The target is a PAS domain-containing protein from the Patescibacteria group.

Target sequence: MAEDTHHEHLIKELTQLLEPVLTGSPQAVYLYLDDTHKACNQKFADLIGYTSPEEWVANENPIDDVDEEDQERTVKAYMNASTNLKASEEKINLVKKDGEKISVEVIFVPLSYRNEIFVLHFIERR

Starting binder sequence: DEEEEEEERKEELLERLLKELKAALEADGASPAKLIAYAVAEIIVAEELDSEDAREEMEEVLEEFKDFLSSFPFFEEFIEKFFQ

Structure prediction before any mutation:
Amino acid sequence: MAEDTHHEHLIKELTQLLEPVLTGSPQAVYLYLDDTHKACNQKFADLIGYTSPEEWVANENPIDDVDEEDQERTVKAYMNASTNLKASEEKINLVKKDGEKISVEVIFVPLSYRNEIFVLHFIERR
Amino acid sequence: DEEEEEEERKEELLERLLKELKAALEADGASPAKLIAYAVAEIIVAEELDSEDAREEMEEVLEEFKDFLSSFPFFEEFIEKFFQ
Repeated sequence: MAEDTHHEHLIKELTQLLEPVLTGSPQAVYLYLDDTHKACNQKFADLIGYTSPEEWVANENPIDDVDEEDQERTVKAYMNASTNLKASEEKINLVKKDGEKISVEVIFVPLSYRNEIFVLHFIERR
Repeated sequence: DEEEEEEERKEELLERLLKELKAALEADGASPAKLIAYAVAEIIVAEELDSEDAREEMEEVLEEFKDFLSSFPFFEEFIEKFFQ
């Protein structure tokens, strides 16, 4: 292996630190650094029809899990969190693997870990 | 310098998270998800700053939160793991 990426190391470390939250929270939760460095709990995977968190993490186009009509608003909320460090809440539809739409509220909260900005997402079904 | 700018950015983030968390705690209808998410984020940011002021401010806010947080055993476990 030529190198272990800095981001891969960080997402692994932070996921381990968040393990009590990921396993214990009643909400679906995911942690996002970028499309290829992210993590979620089983409740989130179940919510959108994935078998496991690993299956979701392997999808390098997670915006596809958001209803097309809500994708721009979702990206804007993420960028406002990641760039302007401003948390927010958005009501959007997610799309399960079988095509079913699920109405949710997503909480976007930026955090800093090892000088990288992650966005933590808590998701509640509406 | 670059390190000083990053520190200031993290300090501003912490201040914003703490302000929003306190406002949400005092407001009617704040969801448990919101309170938990902000609390988790502020703890991580405060520890990364590694300053006495940041830690004291975080602990003061968590003290205001303790009755709410006592309903969520996983949160105490997170704090113990994160600081131990």

Every structure and binding outcome below comes from prediction, and none was measured.

## Step 1: positions 33 and 37

The binder replacements Ala33 to His and Ala37 to Tyr sharply decreased predicted affinity relative to the starting design, the first baseline. Both alanines, in helix 2, had rested against target Phe122, and Ala33 also met Gln27 and Glu124. The variant had no reliable pose, perhaps because rings could not fit where methyl groups had allowed a close approach.

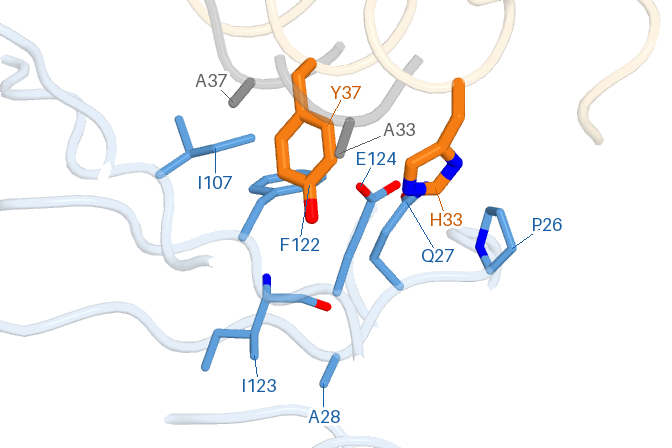
Ala33 to His and Ala37 to Tyr on the baseline pose near target Gln27, Phe122 and Glu124, with old side chains gray, new ones orange and target residues blue. In every panel, a dashed line is a polar contact in that particular model; the text follows the consensus of the predictions, so the two can differ.

## Step 2: positions 10, 31, 77 and 78

With Lys10 to Arg, Ser31 to Asp, Glu77 to Asp and Phe78 to Arg, the binder scored far below the baseline. Its placement became uncertain. Phe78, in helix 4, had covered target Leu17, Leu18, Pro20 and Val21, a nonpolar patch poorly suited to a charge. That mismatch was a plausible cause, although Lys10 had also hydrogen-bonded to target Asn115.

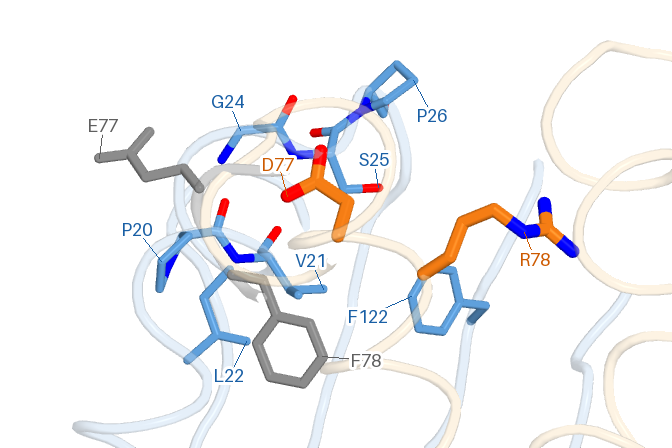
Phe78 to Arg and Glu77 to Asp on the baseline pose, near target Pro20 and Val21.

## Step 3: positions 37 and 77

Ala37 to Met and Glu77 to Arg were together predicted to be strongly deleterious. Binder Ala37 had touched target Phe122, and Glu77 had lain against target Pro20. No dependable complex emerged to distinguish the effect of added bulk at 37 from that of reversed charge at 77.

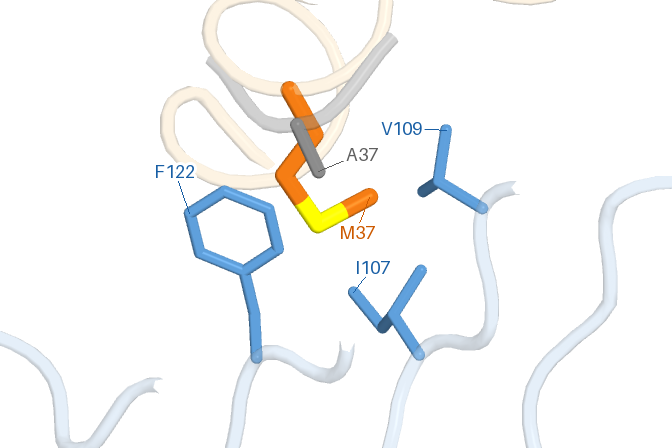
Ala37 to Met near target Ile107, Val109 and Phe122.

## Step 4: positions 17, 48, 74 and 77

Predicted affinity decreased steeply after Leu17 to Tyr, Glu48 to Pro, Phe74 to Leu and Glu77 to Ile. Binder Glu48 had hydrogen-bonded to target Ser112 and the backbone of Tyr113, Arg114 and Asn115. Proline cannot supply such side-chain bonds and tends to disrupt helices. Phe74 also gave up the ring that had covered target Pro20, Val21, Gly24 and Ser25, and either change could have left the pose unresolved.

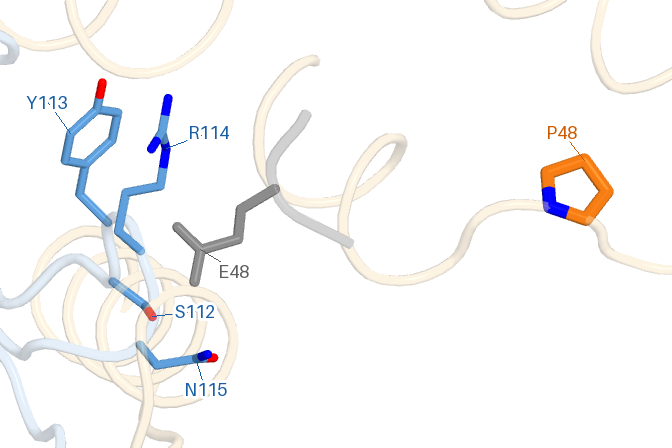
Glu48 to Pro on the baseline pose, beside target Ser112 through Asn115.

## Step 5: positions 6, 13, 78 and 82

The predicted effect of Glu6 to Ile, Leu13 to Ala, Phe78 to Asn and Phe82 to Tyr was strongly negative. Binder Leu13, in helix 1, had nestled against target Leu85, Pro110 and Leu111, while both phenylalanines had touched target Leu17. Shrinking the leucine and making the other two sites more polar probably weakened separate hydrophobic patches, and the binder could not be placed reliably.

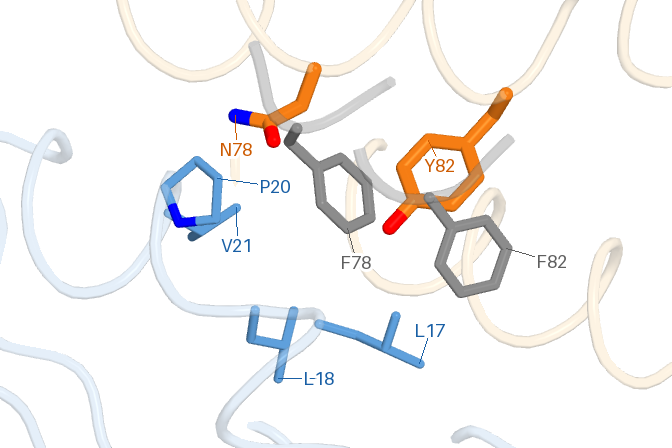
Phe78 to Asn and Phe82 to Tyr on the baseline pose, near target Leu17, Leu18, Pro20 and Val21.

## Step 6: positions 6, 16, 38 and 76

Glu6 to Asn, Arg16 to Asn, Tyr38 to Leu and Glu76 to Gln increased predicted affinity, and all four entered the baseline. Binder Asn6 packed against target Asn115, which the glutamate had only grazed. Asn16 preserved the hydrogen bond to the target's Leu85 backbone, Leu38 kept target Val109 but released Ala87, and position 76 remained without a steady contact.

Elsewhere, binder Glu12 gained target Leu85 and Lys34 gained Ile107, while Val40, Glu48 and Phe78 lost packing against target Val21, Ser112 and Leu18, respectively. No single replacement could be credited.

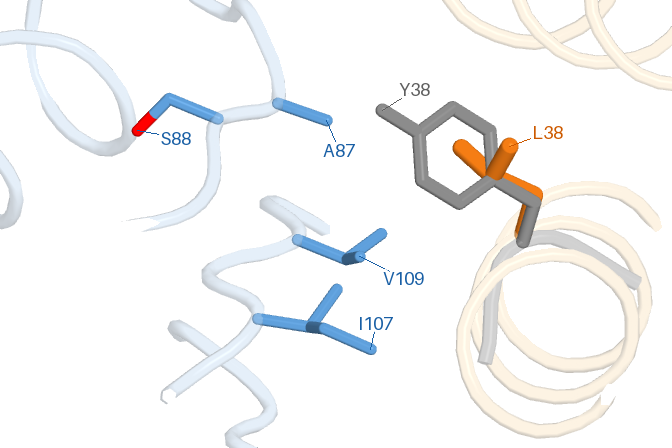
Tyr38 to Leu near target Ala87, Ile107 and Val109.

## Step 7: positions 20 and 82

A binder carrying Glu20 to Val and Phe82 to Met scored below the new baseline. Glu20 had hydrogen-bonded to the backbone of target Ala87; valine packed against Ala87 and Val109 but could not make that bond. Met82 did not maintain the phenylalanine's contact with target Leu17, and the pose changed. The added nonpolar contact apparently failed to offset these losses.

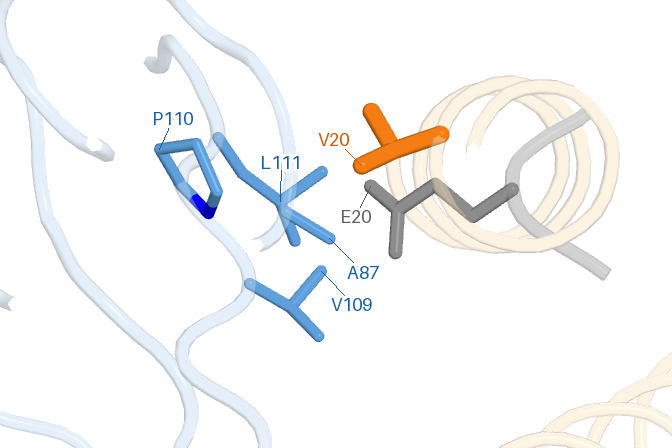
Glu20 to Val near target Ala87 and Val109, with the baseline binder laid onto the new pose.

## Step 8: positions 13, 33, 37 and 38

Leu13 to Val, Ala33 to Arg, Ala37 to Gly and Leu38 to Tyr caused a large decrease in predicted affinity. No trustworthy pose remained. Valine may have been too short for the binder's Leu13 site against target Leu85 and Pro110 through Ser112. Near target Phe122, arginine added bulk and charge, while glycine removed a contacting methyl group and could have loosened helix 2.

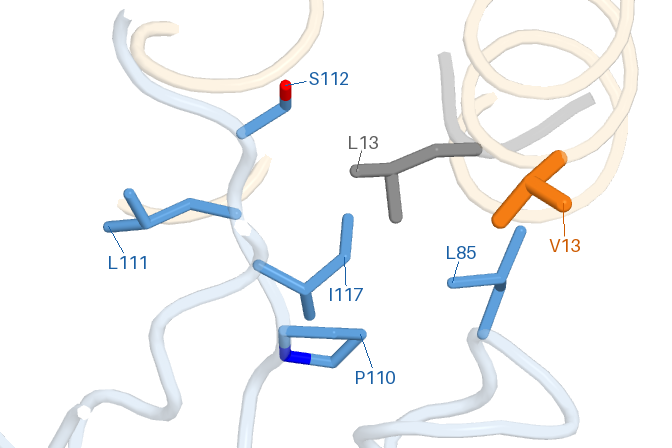
Leu13 to Val on the baseline pose, near target Leu85, Pro110, Leu111 and Ser112.

## Step 9: positions 35 and 40

Leu35 to Ala and Val40 to Ile were predicted to be beneficial, and both were carried forward. Binder position 35 had no steady target contact before or after. At 40, valine had touched target Leu120, whereas the longer isoleucine met Val21, possibly fitting that nonpolar surface better, though its effect was not isolated.

Binder Phe78 regained target Leu18 but lost Leu17, Phe74 lost target Pro20, and Ala33 lost target Glu124. The packing was therefore redistributed rather than simply extended.

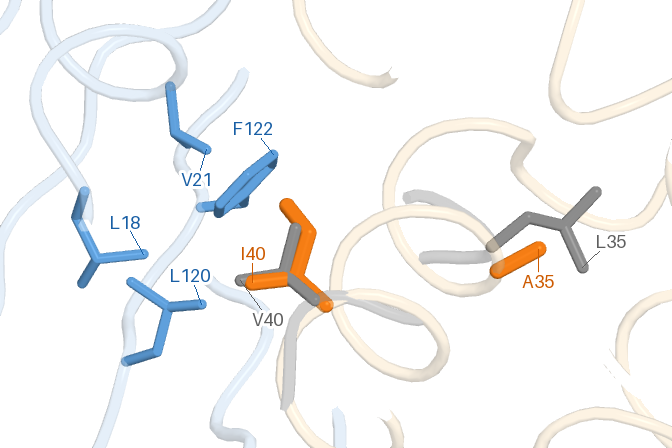
Val40 to Ile and Leu35 to Ala, with target Leu18, Val21, Leu120 and Phe122.

## Step 10: positions 6, 17, 20 and 77

The combination of Asn6 to Ala, Leu17 to Glu, Glu20 to Gln and Glu77 to Arg scored far below the updated baseline. Binder Leu17 had only brushed target Val109 and Pro110, but a charge beside those nonpolar residues may have been costly. The other sites had contacted target Asn115, Ala87 and Pro20, respectively, and without a credible pose the cause stayed open.

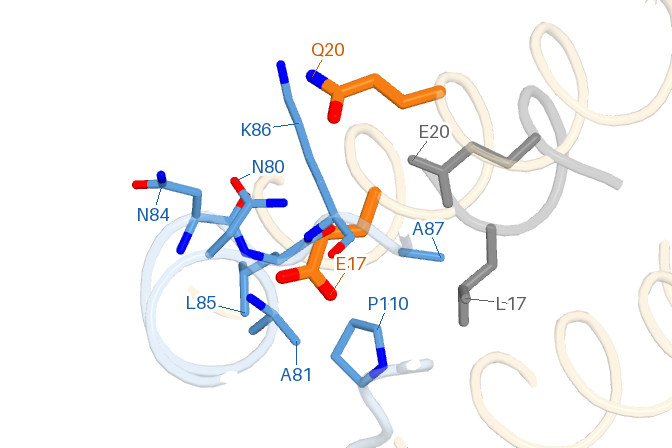
Leu17 to Glu and Glu20 to Gln on the baseline pose, near target Leu85, Ala87 and Pro110.

## Step 11: positions 12, 33, 45 and 81

For Glu12 to Leu, Ala33 to Ile, Val45 to Phe and Lys81 to Trp, the predicted effect was strongly negative. The binder's position was undetermined. Larger side chains may have fitted poorly where Ala33 had met target Gln27 and Val45 had met target Leu111 and Ser112. Tryptophan also lacked the charged amine with which Lys81 had formed a salt bridge to target Glu19 and a hydrogen bond to the Gln16 backbone.

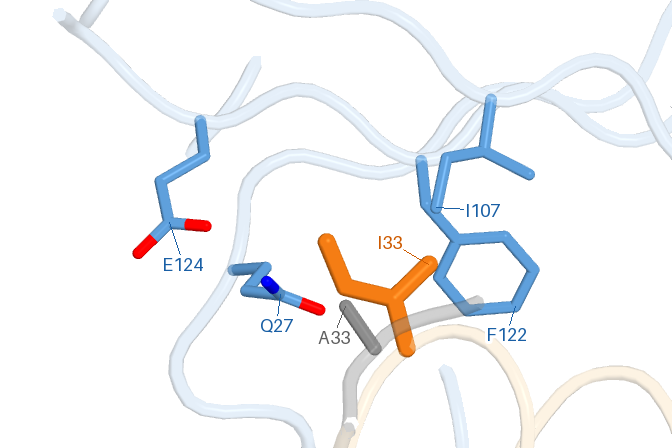
Ala33 to Ile near target Gln27, Phe122 and Glu124.

## Step 12: positions 12 and 79

Glu12 to Lys and Ile79 to Leu were predicted to be roughly neutral and were not retained. Binder Lys12 lay against target Leu85 as the glutamate had, suggesting that this contact depended on the side chain's hydrocarbon portion more than its charge. Position 79 still made no lasting contact. Binder Ala37 gained target Val109, while Glu48 lost its hydrogen bond to target Ser112.

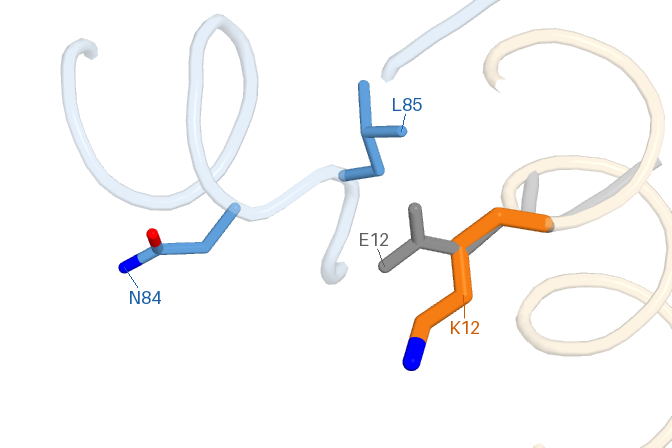
Glu12 to Lys beside target Asn84 and Leu85.

## Step 13: positions 45 and 82

Predicted affinity decreased greatly with Val45 to Ala and Phe82 to Leu. Neither smaller side chain held its target contacts, Leu111 and Ser112 for position 45 and Leu17 for position 82. Binder Lys10, Glu20 and Ile36 also lost packing against target Ser112, Ala87 and Phe122, respectively. Nonpolar character alone seemed insufficient without the right size and shape.

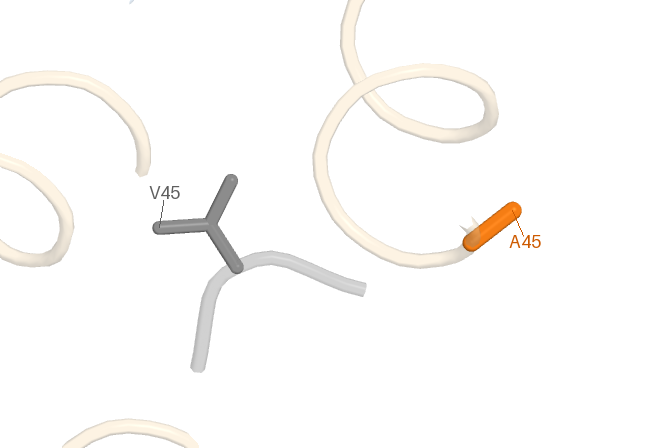
Val45 to Ala, with the baseline binder laid onto the new pose and no target residue close enough to draw.

## Step 14: positions 23 and 74

Ala23 to Glu with Phe74 to Tyr was predicted to be highly deleterious. Binder position 23 made no steady target contact in either form. Phe74 had spanned target Val21, Gly24, Ser25 and Pro26, but tyrosine retained only Pro26, perhaps because its hydroxyl did not fit the site. Binder Ile36 lost target Phe122, and Glu48 lost its hydrogen bond to the target's Tyr113 backbone and its packing against Arg114.

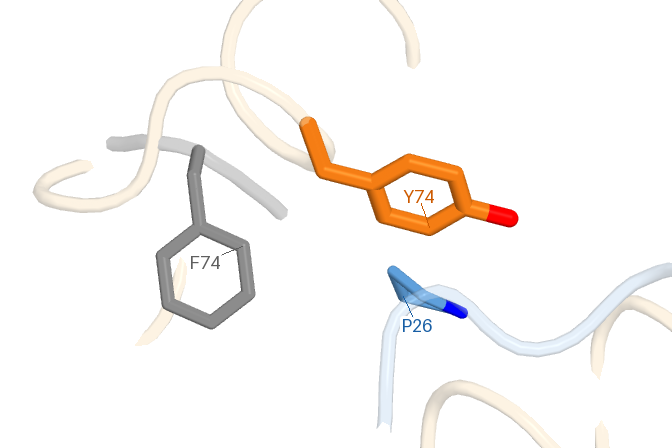
Phe74 to Tyr beside target Pro26, with the baseline binder laid onto the new pose.

## Step 15: positions 12, 40, 41 and 77

After Glu12 to Phe, Ile40 to Leu, Ala41 to Tyr and Glu77 to Phe, the design scored far below the baseline. It yielded no convincing complex. Binder Ala41 had only lightly touched target Val109, Pro110 and Leu111, but the gap may have been too small for a ring. The accompanying changes, opposite target Leu85, Val21 and Pro20, prevented a firm assignment.

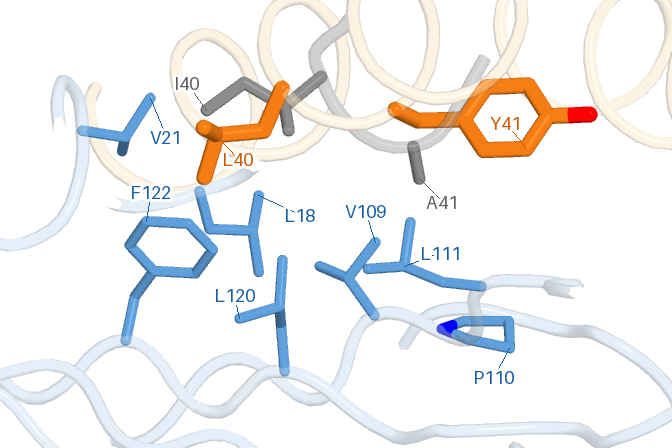
Ile40 to Leu and Ala41 to Tyr near target Val21, Val109, Pro110 and Leu111.

## Step 16: positions 15 and 74

The predicted effect of Glu15 to Ser and Phe74 to Tyr was strongly negative. Binder position 15 had no stable target contact either way, and Tyr74 again kept only target Pro26. Binder Ile36 lost target Phe122, and Arg9 lost its hydrogen bond to the target's Asn115 backbone. The resemblance to step 14, with a different noncontacting partner, implicated the tyrosine, although it was not tested alone.

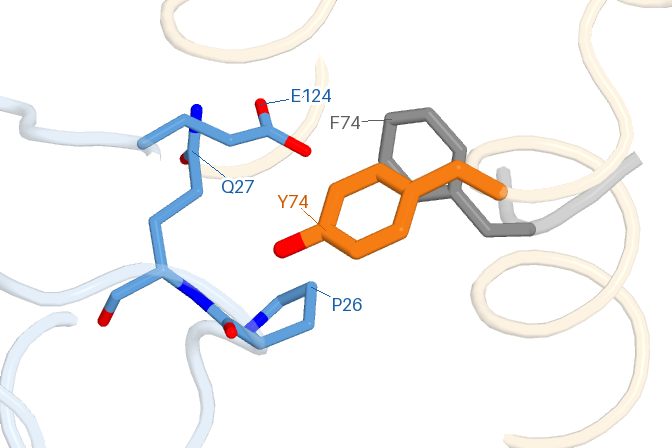
Phe74 to Tyr near target Pro26, Gln27 and Glu124, with the baseline binder laid onto the new pose.

## Step 17: positions 6, 41, 48 and 78

Asn6 to Phe, Ala41 to Glu, Glu48 to Met and Phe78 to Gln markedly decreased predicted affinity. Methionine lacked the carboxylate that had tied binder position 48 to target Ser112 through Asn115. Glu41 and Gln78 brought polar groups toward nonpolar target residues, including Leu111 and Val21, respectively. Any of these mismatches could explain why no pose was well supported.

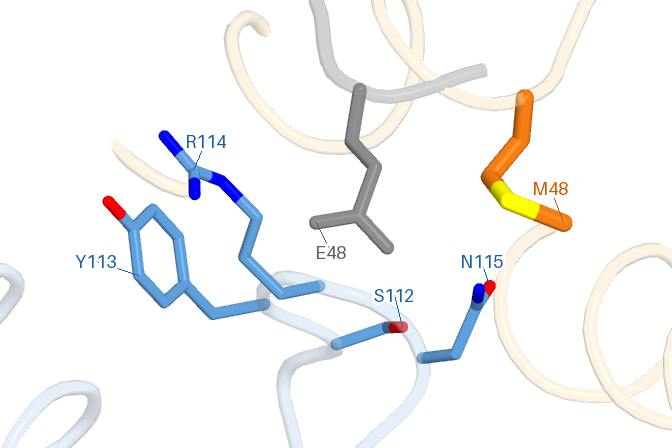
Glu48 to Met on the baseline pose, beside target Ser112 through Asn115.

## Step 18: positions 37, 44, 48 and 74

Ala37 to Arg, Ile44 to Met, Glu48 to Asp and Phe74 to Thr were predicted to be severely deleterious. The binder's placement was again unreliable. Asp48 kept the charge but may have lacked the reach to bond with target Ser112 through Asn115. Arg37 put a bulky charged group where alanine had met target Phe122, Met44 altered the side chain facing target Leu111, and Thr74 offered no ring to target Val21 and Pro26.

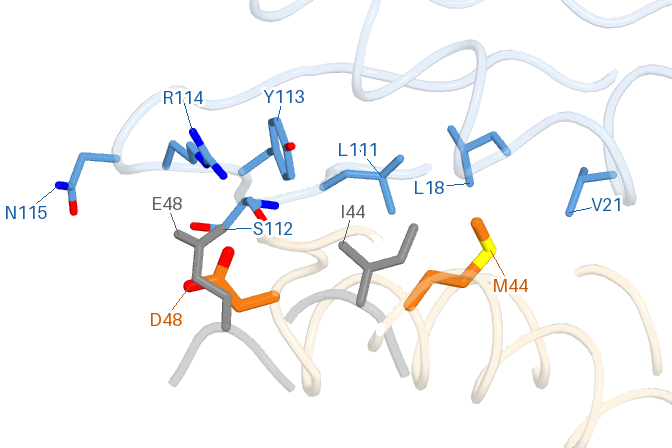
Glu48 to Asp and Ile44 to Met near target Leu111 through Asn115.

## Overall result and target preferences

The best design was the baseline from step 9, which scored far above the start and had a confidently predicted interface. It carried Glu6 to Asn, Arg16 to Asn, Leu35 to Ala, Tyr38 to Leu, Val40 to Ile and Glu76 to Gln.

Final binder sequence: DEEEENEERKEELLENLLKELKAALEADGASPAKAIALAIAEIIVAEELDSEDAREEMEEVLEEFKDFLSSFPFFQEFIEKFFQ

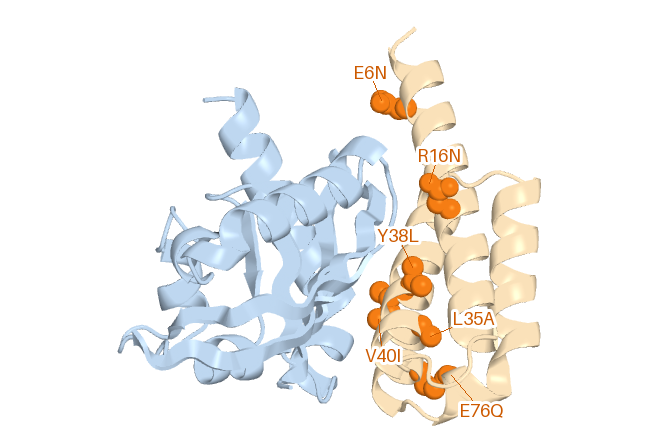
The final complex, with the target pale blue, the binder pale orange and side chains differing from the start as orange spheres.

Because replacements always came in groups, preferences at single positions remained inferences. The predictions favored phenylalanines at binder positions 74, 78 and 82, covering the target from Leu17 to Pro26. Along the target's strands and adjoining loop, they favored closely fitted aliphatic residues: Leu13 against target Leu85 and Pro110, Ile36 against Phe122, Leu38 against Val109, and Ile44 and Val45 against Leu111. Binder Ile40 added packing against target Val21, and alanine was preferred at 33, 37 and 41.

The favored polar anchors were binder Glu48, with a long carboxylate reaching target Ser112 through Asn115, and Lys81 and Lys34, pairing with target Glu19 and Glu89. Binder Arg9 and Lys10 hydrogen-bonded to target Asn115, while Asn16 and Glu20 bonded to the target backbone at Leu85 and Ala87. Position 12 appeared to accept either charge.

The predictions disfavored designs that enlarged the three alanines, put glycine at 37, shortened Leu13, resized Val45 or replaced Glu48. They also disfavored polar or nonaromatic replacements for the three phenylalanines, including even the added hydroxyl of tyrosine at 74.